Q: The target is the sulfurtransferase TusD: MLDYCLVVTGPAYGTQQASSAYQFAQALLAKGHRLSSVFFYREGVLNANQLTAPAGDEFDLVRGWVQLARQHGIELNVCVAAALRRGVTDEQEAAQQGLPAANLQPGFILSGLGSLAEAALSSDRLVQF

The starting minibinder is: SKHRKKIIRVNPDDDESPEELAKEVEEIIKFDVKNGYLDEKILNLLAEFFKRLYGPDSKLTQLVLKIIAKALQ

Structure prediction before any mutation:
């Protein structure tokens, strides 16, 4: 059993980066490995946008991440500065920044880059998509 | 050790220039300082993170190390 950390840098739709990361997460968990955290960085913060409405024939990746994390105890961390820069925020950070609304999907947590670095350095494997 | 840490980058060909990404990292560091997420230990962890993910000699890593060194002053 190995402990994995994933880094997702691509958006929920429009590239294969996030969907590949999700499939990889399912596969490693099925093999009996541990996935402690997934870090959403750069365009990857868009995976946490609650206002994402996929087409009827598309997998709902935003809610897919939440369900997978709930089932396996995975921490879903979103770089707060990268998220704010790309229009993704929770209620606390929106109020602090003077923004009119929040759109972070419940189940994701805004965090600083230090938390990402700490998790990545403590894991056995880091895989960046 | 029982097993070796491995870092795997699935999409290593990133279109963003090192200078543009380093500027984003600088803004993140400024945000983290302003909001109390940053201390010397965390800055050192960030340095190690960039060395492992992008390689110690990459242009991006070198730019980020300069930003971290400035923040530690």
């Amino acid at each position: 059993m190995l402990d994995y950390c994933l880094v997702v840098t691509g958006p929920a739709y429009g590239t294969q980066q996030a969907s590949s990361a999700y499939q990889f997460a399912q596969a490693l968990l099925a093999k009996g490995h541990r996935l402690s955290s997934v870090f959403f960085y750069r365009e990857g913060v868009l995976n946490a946008n609650q206002l994402t409405a996929p087409a009827g024939d598309e997998f709902d990746l935003v809610r897919g991440w939440v369900q997978l994390a709930r089932q396996h105890g995975i921490e879903l961390n979103v770089c707060v500065a990268a998220a704010l820069r790309r229009g993704v925020t929770d209620e606390q950070e929106a109020a602090q920044q003077g923004l009119p609304a929040a759109n972070l999907q419940p189940g994701f947590i805004l965090s600083g880059l230090g938390s990402l670095a700490e998790a990545a350095l403590s894991s056995d494997r880091l895989v960046q998509f | 050790s029982k097993h070796r840490k491995k870092i795997i980058r699935v999409n290593p060909d990133d279109d963003e220039s090192p200078e543009e990404l380093a500027k984003e990292v600088e803004e993140i560091i400024k945000f983290d300082v302003k909001n109390g997420y940053l201390d010397e230990k965390i800055l050192n962890l960030l340095a190690e993170f960039f060395k492992r993910l992008y390689g110690p000699d990459s242009k991006l890593t070198q730019l980020v190390l300069k930003i971290i060194a400035k923040a530690l002053q």

A: All structures and binding outcomes here are computed predictions, not measurements.

Q: How does F31L compare with the starting design?

A: It ranks lower. Neither design settles into a reliable position on TusD, so contacts cannot explain the difference. The start remains the parent, the best design so far and the basis of the next mutant.

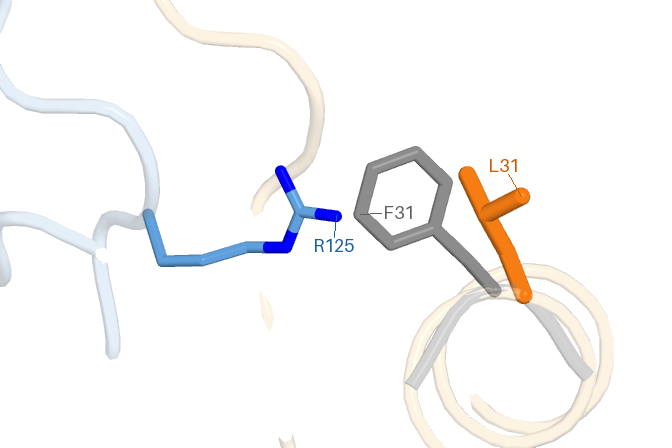
F31L near target Arg125, with the old binder laid onto the new pose, the old side chain in gray, the new in orange and the target residue in blue. Here and below, any dashes link polar atoms that lie close in one sampled model; the text follows the consensus of the predictions, so the two can differ.

Q: What about D15E with I28D?

A: This mutant far outperforms the parent in silico and replaces it. In the binder's first helix, Asp28 forms a salt bridge with target Arg85, hydrogen bonds to target Tyr41, and rests against that ring and target Ala81. Isoleucine's side chain can make neither polar interaction. Binder Glu15, in a loop, has no lasting target contact, so Asp28 is the likelier contributor, though the mutations are not tested separately.

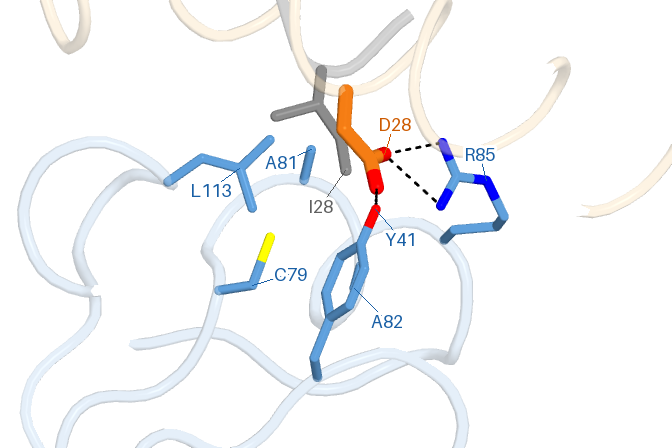
I28D among target Tyr41, Ala81, Arg85 and Leu113.

Q: How do D28S and D32S fare together?

A: They are predicted to be damaging. Binder Ser28 touches target Leu113 but gives up the links to target Tyr41 and Arg85. One helical turn along, binder Ser32 loses the hydrogen bond that Asp32 makes to the Leu113 backbone. Short, uncharged serine probably cannot stand in for these carboxylates, though each position's share is unknown. Both aspartates stay.

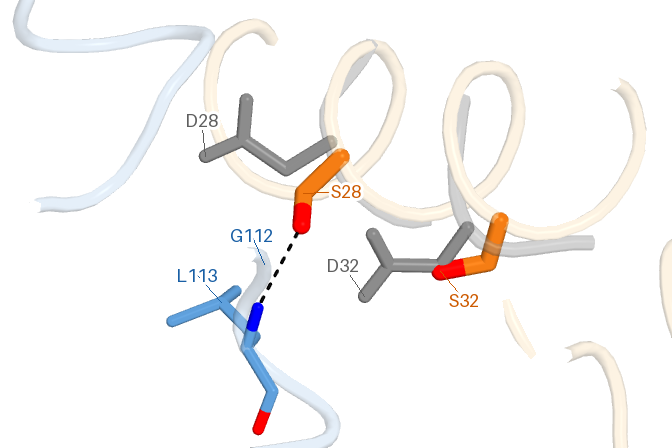
D28S and D32S near target Gly112 and Leu113, with the old binder laid onto the new pose.

Q: And I8L with Y37H?

A: The pair ranks lower and is dropped. Ile8, in the binder's strand, makes backbone hydrogen bonds with target Leu126 and Gln128 and lies against target Val127. Leu8 only grazes that target strand. In a binder loop, Tyr37 covers target Vals80's neighborhood, touching Val80 and Gly112, and hydrogen bonds to target Glu93, while the shorter His37 holds no stable contact. Either loss could explain the result.

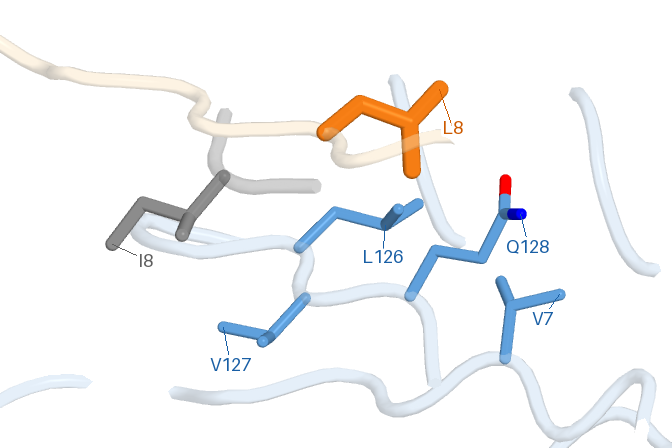
I8L beside target Leu126, Val127 and Gln128.

Q: What do I8Y and Y37W do at the same positions?

A: This mutant underperforms in silico, so the parent stands. Binder Tyr8 preserves the strand pairing. Binder Trp37 lies against target Val80, Leu110, Ser111 and Gly112 but lacks the hydrogen bond to Glu93. Both replacements for Tyr37 lose that bond, suggesting that its hydroxyl matters, although each comes with a second mutation.

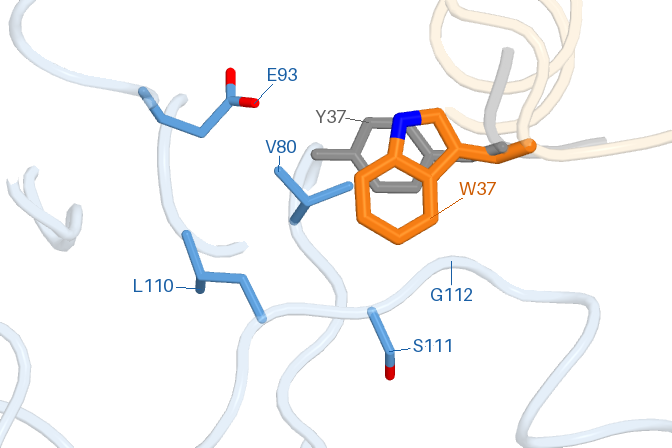
Y37W among target Val80, Glu93, Leu110, Ser111 and Gly112.

Q: What happens with L21Y and E24M?

A: The mutant ranks far lower and is discarded. In the binder's first helix, Glu24 forms salt bridges with target Arg42, Arg85 and Arg86, whereas neutral Met24 merely rests on Arg42. Binder residue 21 touches Arg42 as either leucine or tyrosine. Removing a negative charge from this arginine cluster is a plausible cause, but L21Y may contribute.

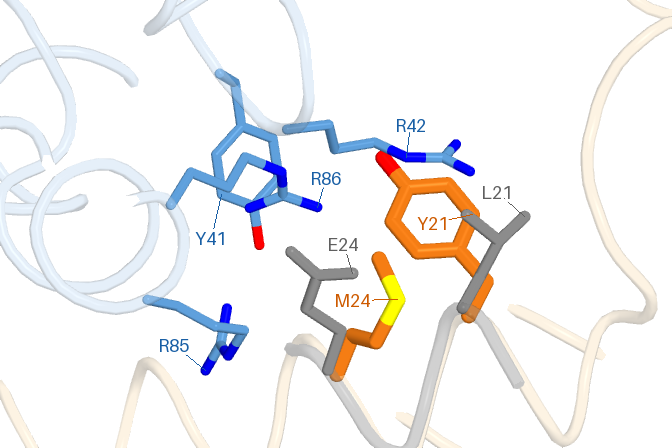
L21Y and E24M near target Tyr41, Arg42, Arg85 and Arg86.

Q: How about E48F?

A: It is predicted to be tolerated, with no real change in rank, and is not kept. Glu48, in the binder's second helix, touches target Leu121, while Phe48 finds no lasting partner. That contact therefore seems dispensable.

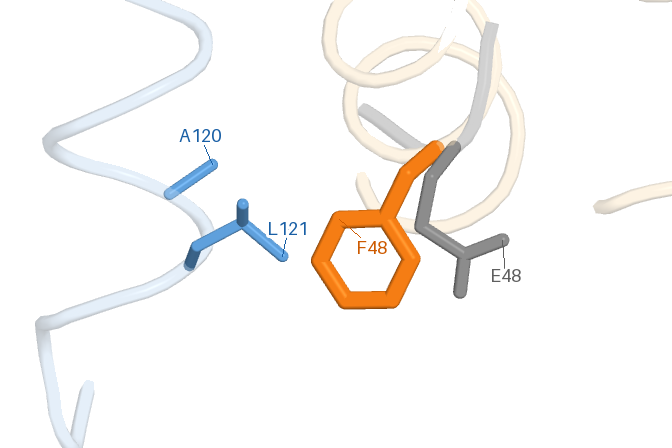
E48F near target Ala120 and Leu121.

Q: What does I7M do?

A: It outperforms the parent in silico by a wide margin and becomes the new parent. In the binder's strand, Ile7 contacts target Leu126, and Met7 reaches target Ala120 as well. The longer, flexible side chain probably fits this nonpolar patch better. Elsewhere, binder Leu53 now meets Leu126 and binder Tyr54 hydrogen bonds to target Gln128, although binder Ile8 loses its contact with target Val127.

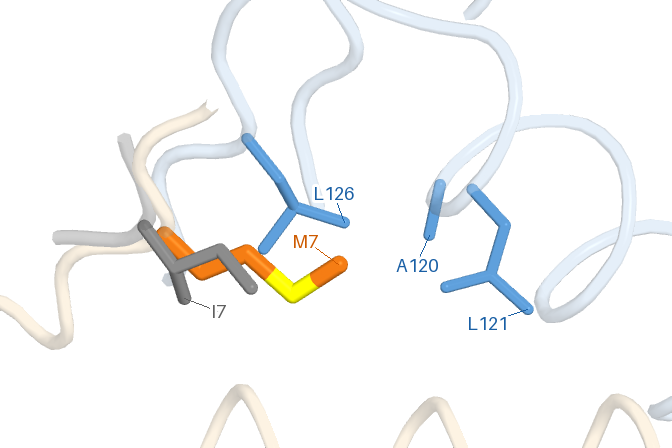
I7M beside target Ala120, Leu121 and Leu126.

Q: And L46Y?

A: It is predicted to be very damaging, so leucine stays. Both side chains reach from the binder's second helix to target Leu113 and Ala117, so those contacts do not explain the drop. The bulkier, more polar tyrosine may fit poorly, which would agree with binder Leu53 losing touch with target Leu126.

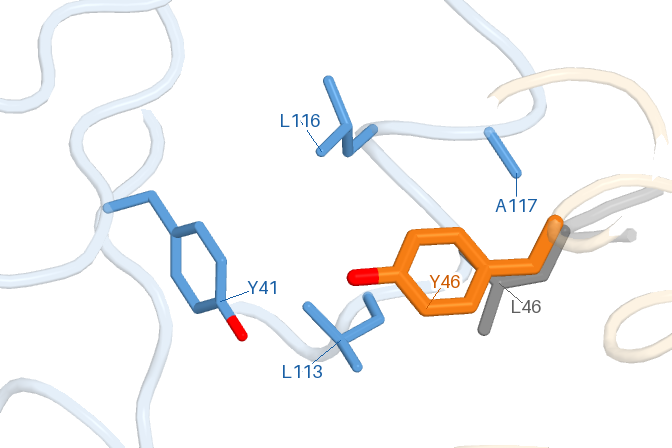
L46Y among target Tyr41, Leu113, Leu116 and Ala117.

Q: How does R9L with F31E compare?

A: It ranks far lower and is set aside. In the parent, Phe31 of the first helix covers target Val80, Ala81 and Leu84, while Arg9 of the binder's strand only brushes target Gln128. The mutant has no dependable placement on TusD. A charge facing that nonpolar patch is probably unfavorable, but this pair cannot show which mutation is responsible.

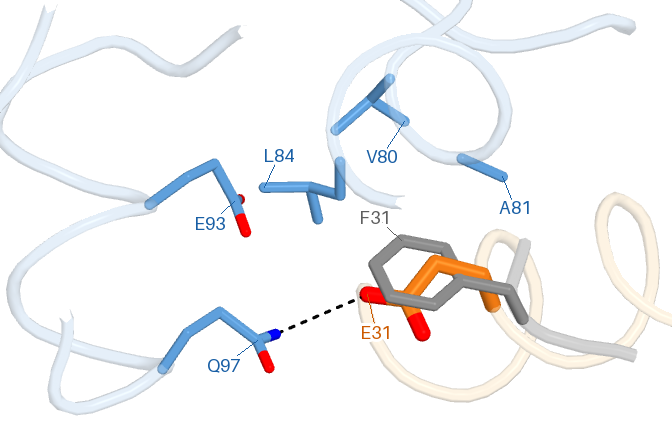
F31E with target Val80, Ala81, Leu84, Glu93 and Gln97.

Q: What about R9D with L46E?

A: This pair underperforms badly in silico, and the parent is unchanged. Again the binder cannot be placed reliably. Glutamate would put a charge where binder Leu46 meets nonpolar target Leu113 and Ala117, which is likely costly. Reversing the charge of binder Arg9 could also matter.

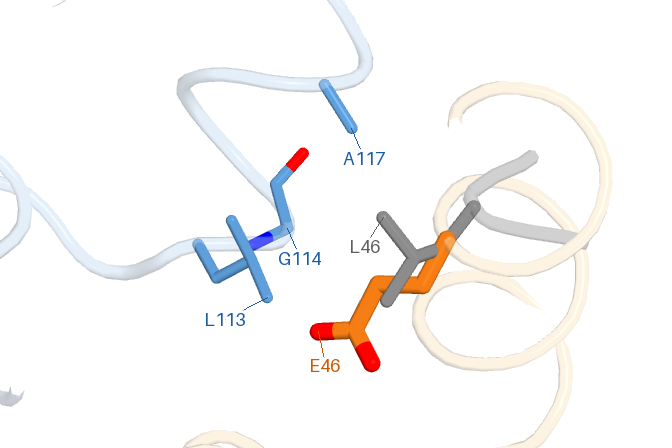
L46E with target Leu113, Gly114 and Ala117.

Q: How does I42G fare?

A: It is predicted to be advantageous and is carried forward. Ile42, in the binder's second helix, sits against target Gly114, which Gly42 hardly reaches. Meanwhile, binder Met7 gains contact with target Leu121, and binder Leu45 with target Glu118. Glycine usually destabilizes helices, but removing bulk here may let the neighboring surfaces settle closer.

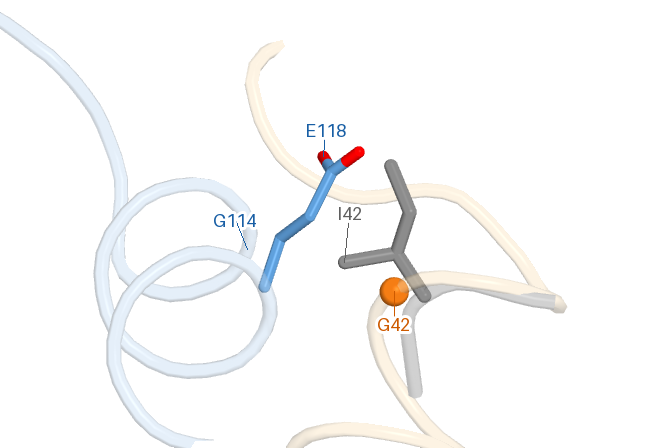
I42G near target Gly114 and Glu118.

Q: What does F31E do by itself?

A: It ranks lower than the new parent and is dropped. Binder Glu31 only skims target Ala81 and loses the ring's contacts with target Val80 and Leu84, supporting the idea that this patch needs nonpolar cover. The drop is smaller than with R9L included, but the parents differ, so the role of binder Arg9 remains uncertain.

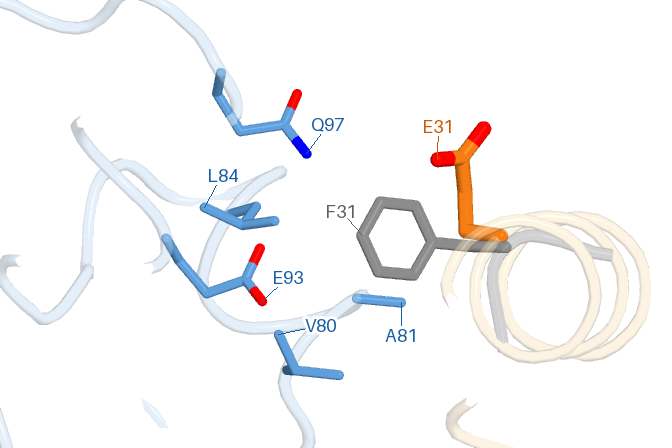
F31E near target Val80, Ala81 and Leu84.

Q: And F31Y?

A: Tyrosine is predicted to be tolerated, ranking about level with the parent, which keeps Phe31. Binder Tyr31 still covers target Val80, Ala81 and Leu84 and adds hydrogen bonds to target Glu93 and Gln97. The ring appears to be what counts, and the new bonds may only replace those these groups would make with water.

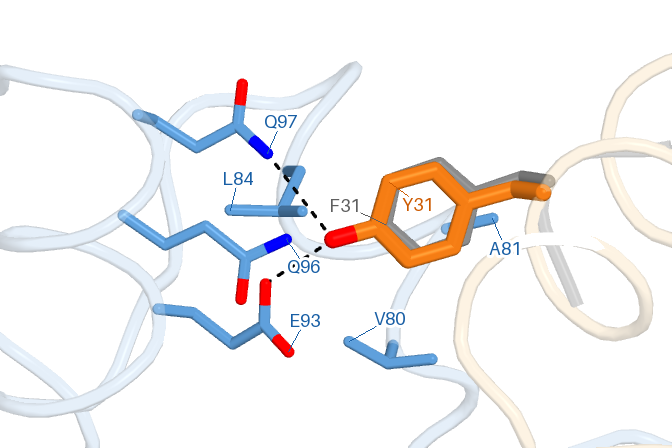
F31Y among target Val80, Ala81, Leu84, Glu93 and Gln97.

Q: What is the effect of F49Y?

A: The rank is essentially unchanged, and Phe49 stays. From the binder's second helix, either ring lies against target Leu116, Ala117 and Ala120. Tyr49 loses the contact with target Leu126, but apparently retains enough of the packing.

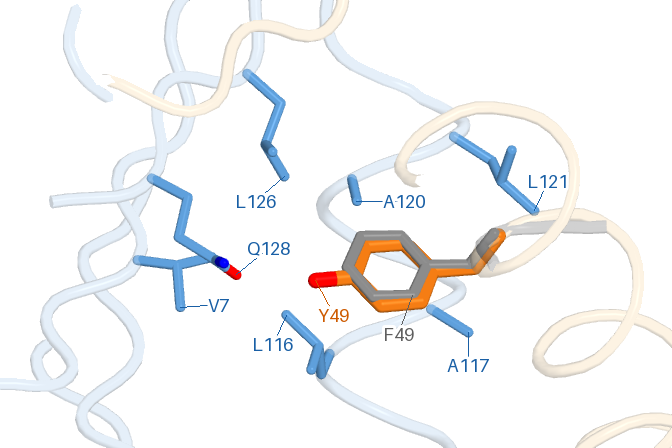
F49Y among target Leu116, Ala117, Ala120 and Leu126.

Q: How about E15Y with L53Q?

A: The mutant underperforms in silico and is not kept. Binder Gln53, in the second helix, trades leucine's contact with target Leu126 for a hydrogen bond to target Gln128. Binder Glu15 only grazes Gln128, and Tyr15 makes no persistent contact. Lost nonpolar packing at position 53 is a reasonable explanation, though neither mutation is isolated.

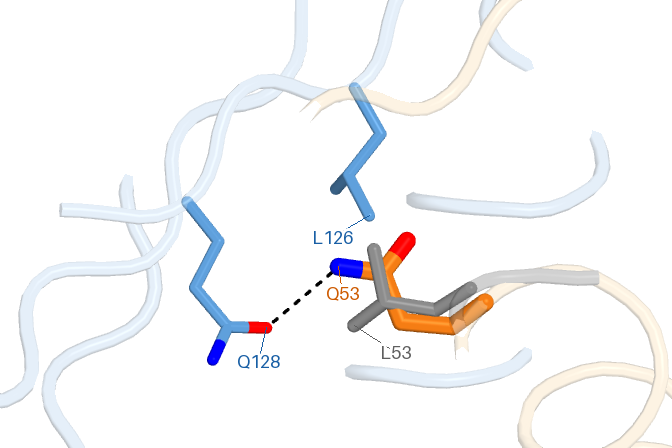
L53Q beside target Leu126 and Gln128.

Q: Which design ranks highest overall?

A: The one carrying I7M, D15E, I28D and I42G. It ranks far above the start, and its interface is predicted with confidence.

Its sequence is: SKHRKKMIRVNPDDEESPEELAKEVEEDIKFDVKNGYLDEKGLNLLAEFFKRLYGPDSKLTQLVLKIIAKALQ

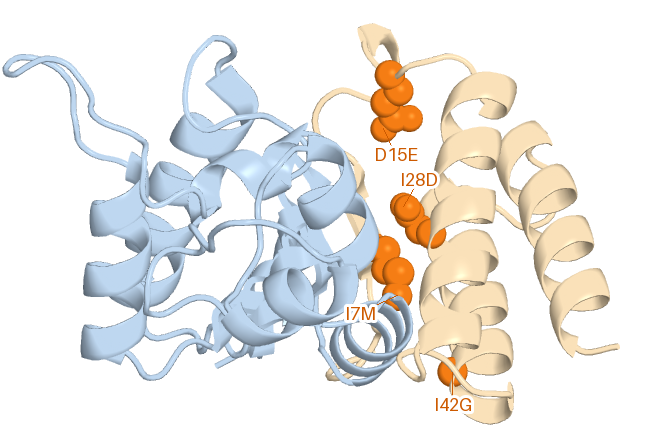
The final complex, with TusD in pale blue, the binder in pale orange and the side chains that differ from the start as orange spheres.

Q: What does TusD want from a binder?

A: The predictions favor a binder strand paired with the target's C-terminal strand, with binder Lys6, Ile8 and Val10 making backbone hydrogen bonds along target Asp124, Leu126 and Gln128.

They also favor acidic side chains facing the target's arginines. Binder Glu16, Glu24 and Asp28 together engage target Arg42, Arg85 and Arg86, while binder Asp32 bonds to the backbone of target Leu113. Nearby, phenylalanine or tyrosine at binder position 31 covers target Val80, Ala81 and Leu84, and binder Tyr37 reaches target Glu93.

The nonpolar target surface from Leu113 to Leu126 is best matched by binder Met7, Leu46, Leu53 and an aromatic ring at 49, with glycine preferred to isoleucine at 42.

The predictions disfavor glutamate or leucine at binder position 31 and tyrosine at 46. Less certainly, because the evidence comes from paired mutations, they argue against removing the acids at 24, 28 and 32, putting polar residues at 46 or 53, and replacing Ile8, Arg9 or Tyr37.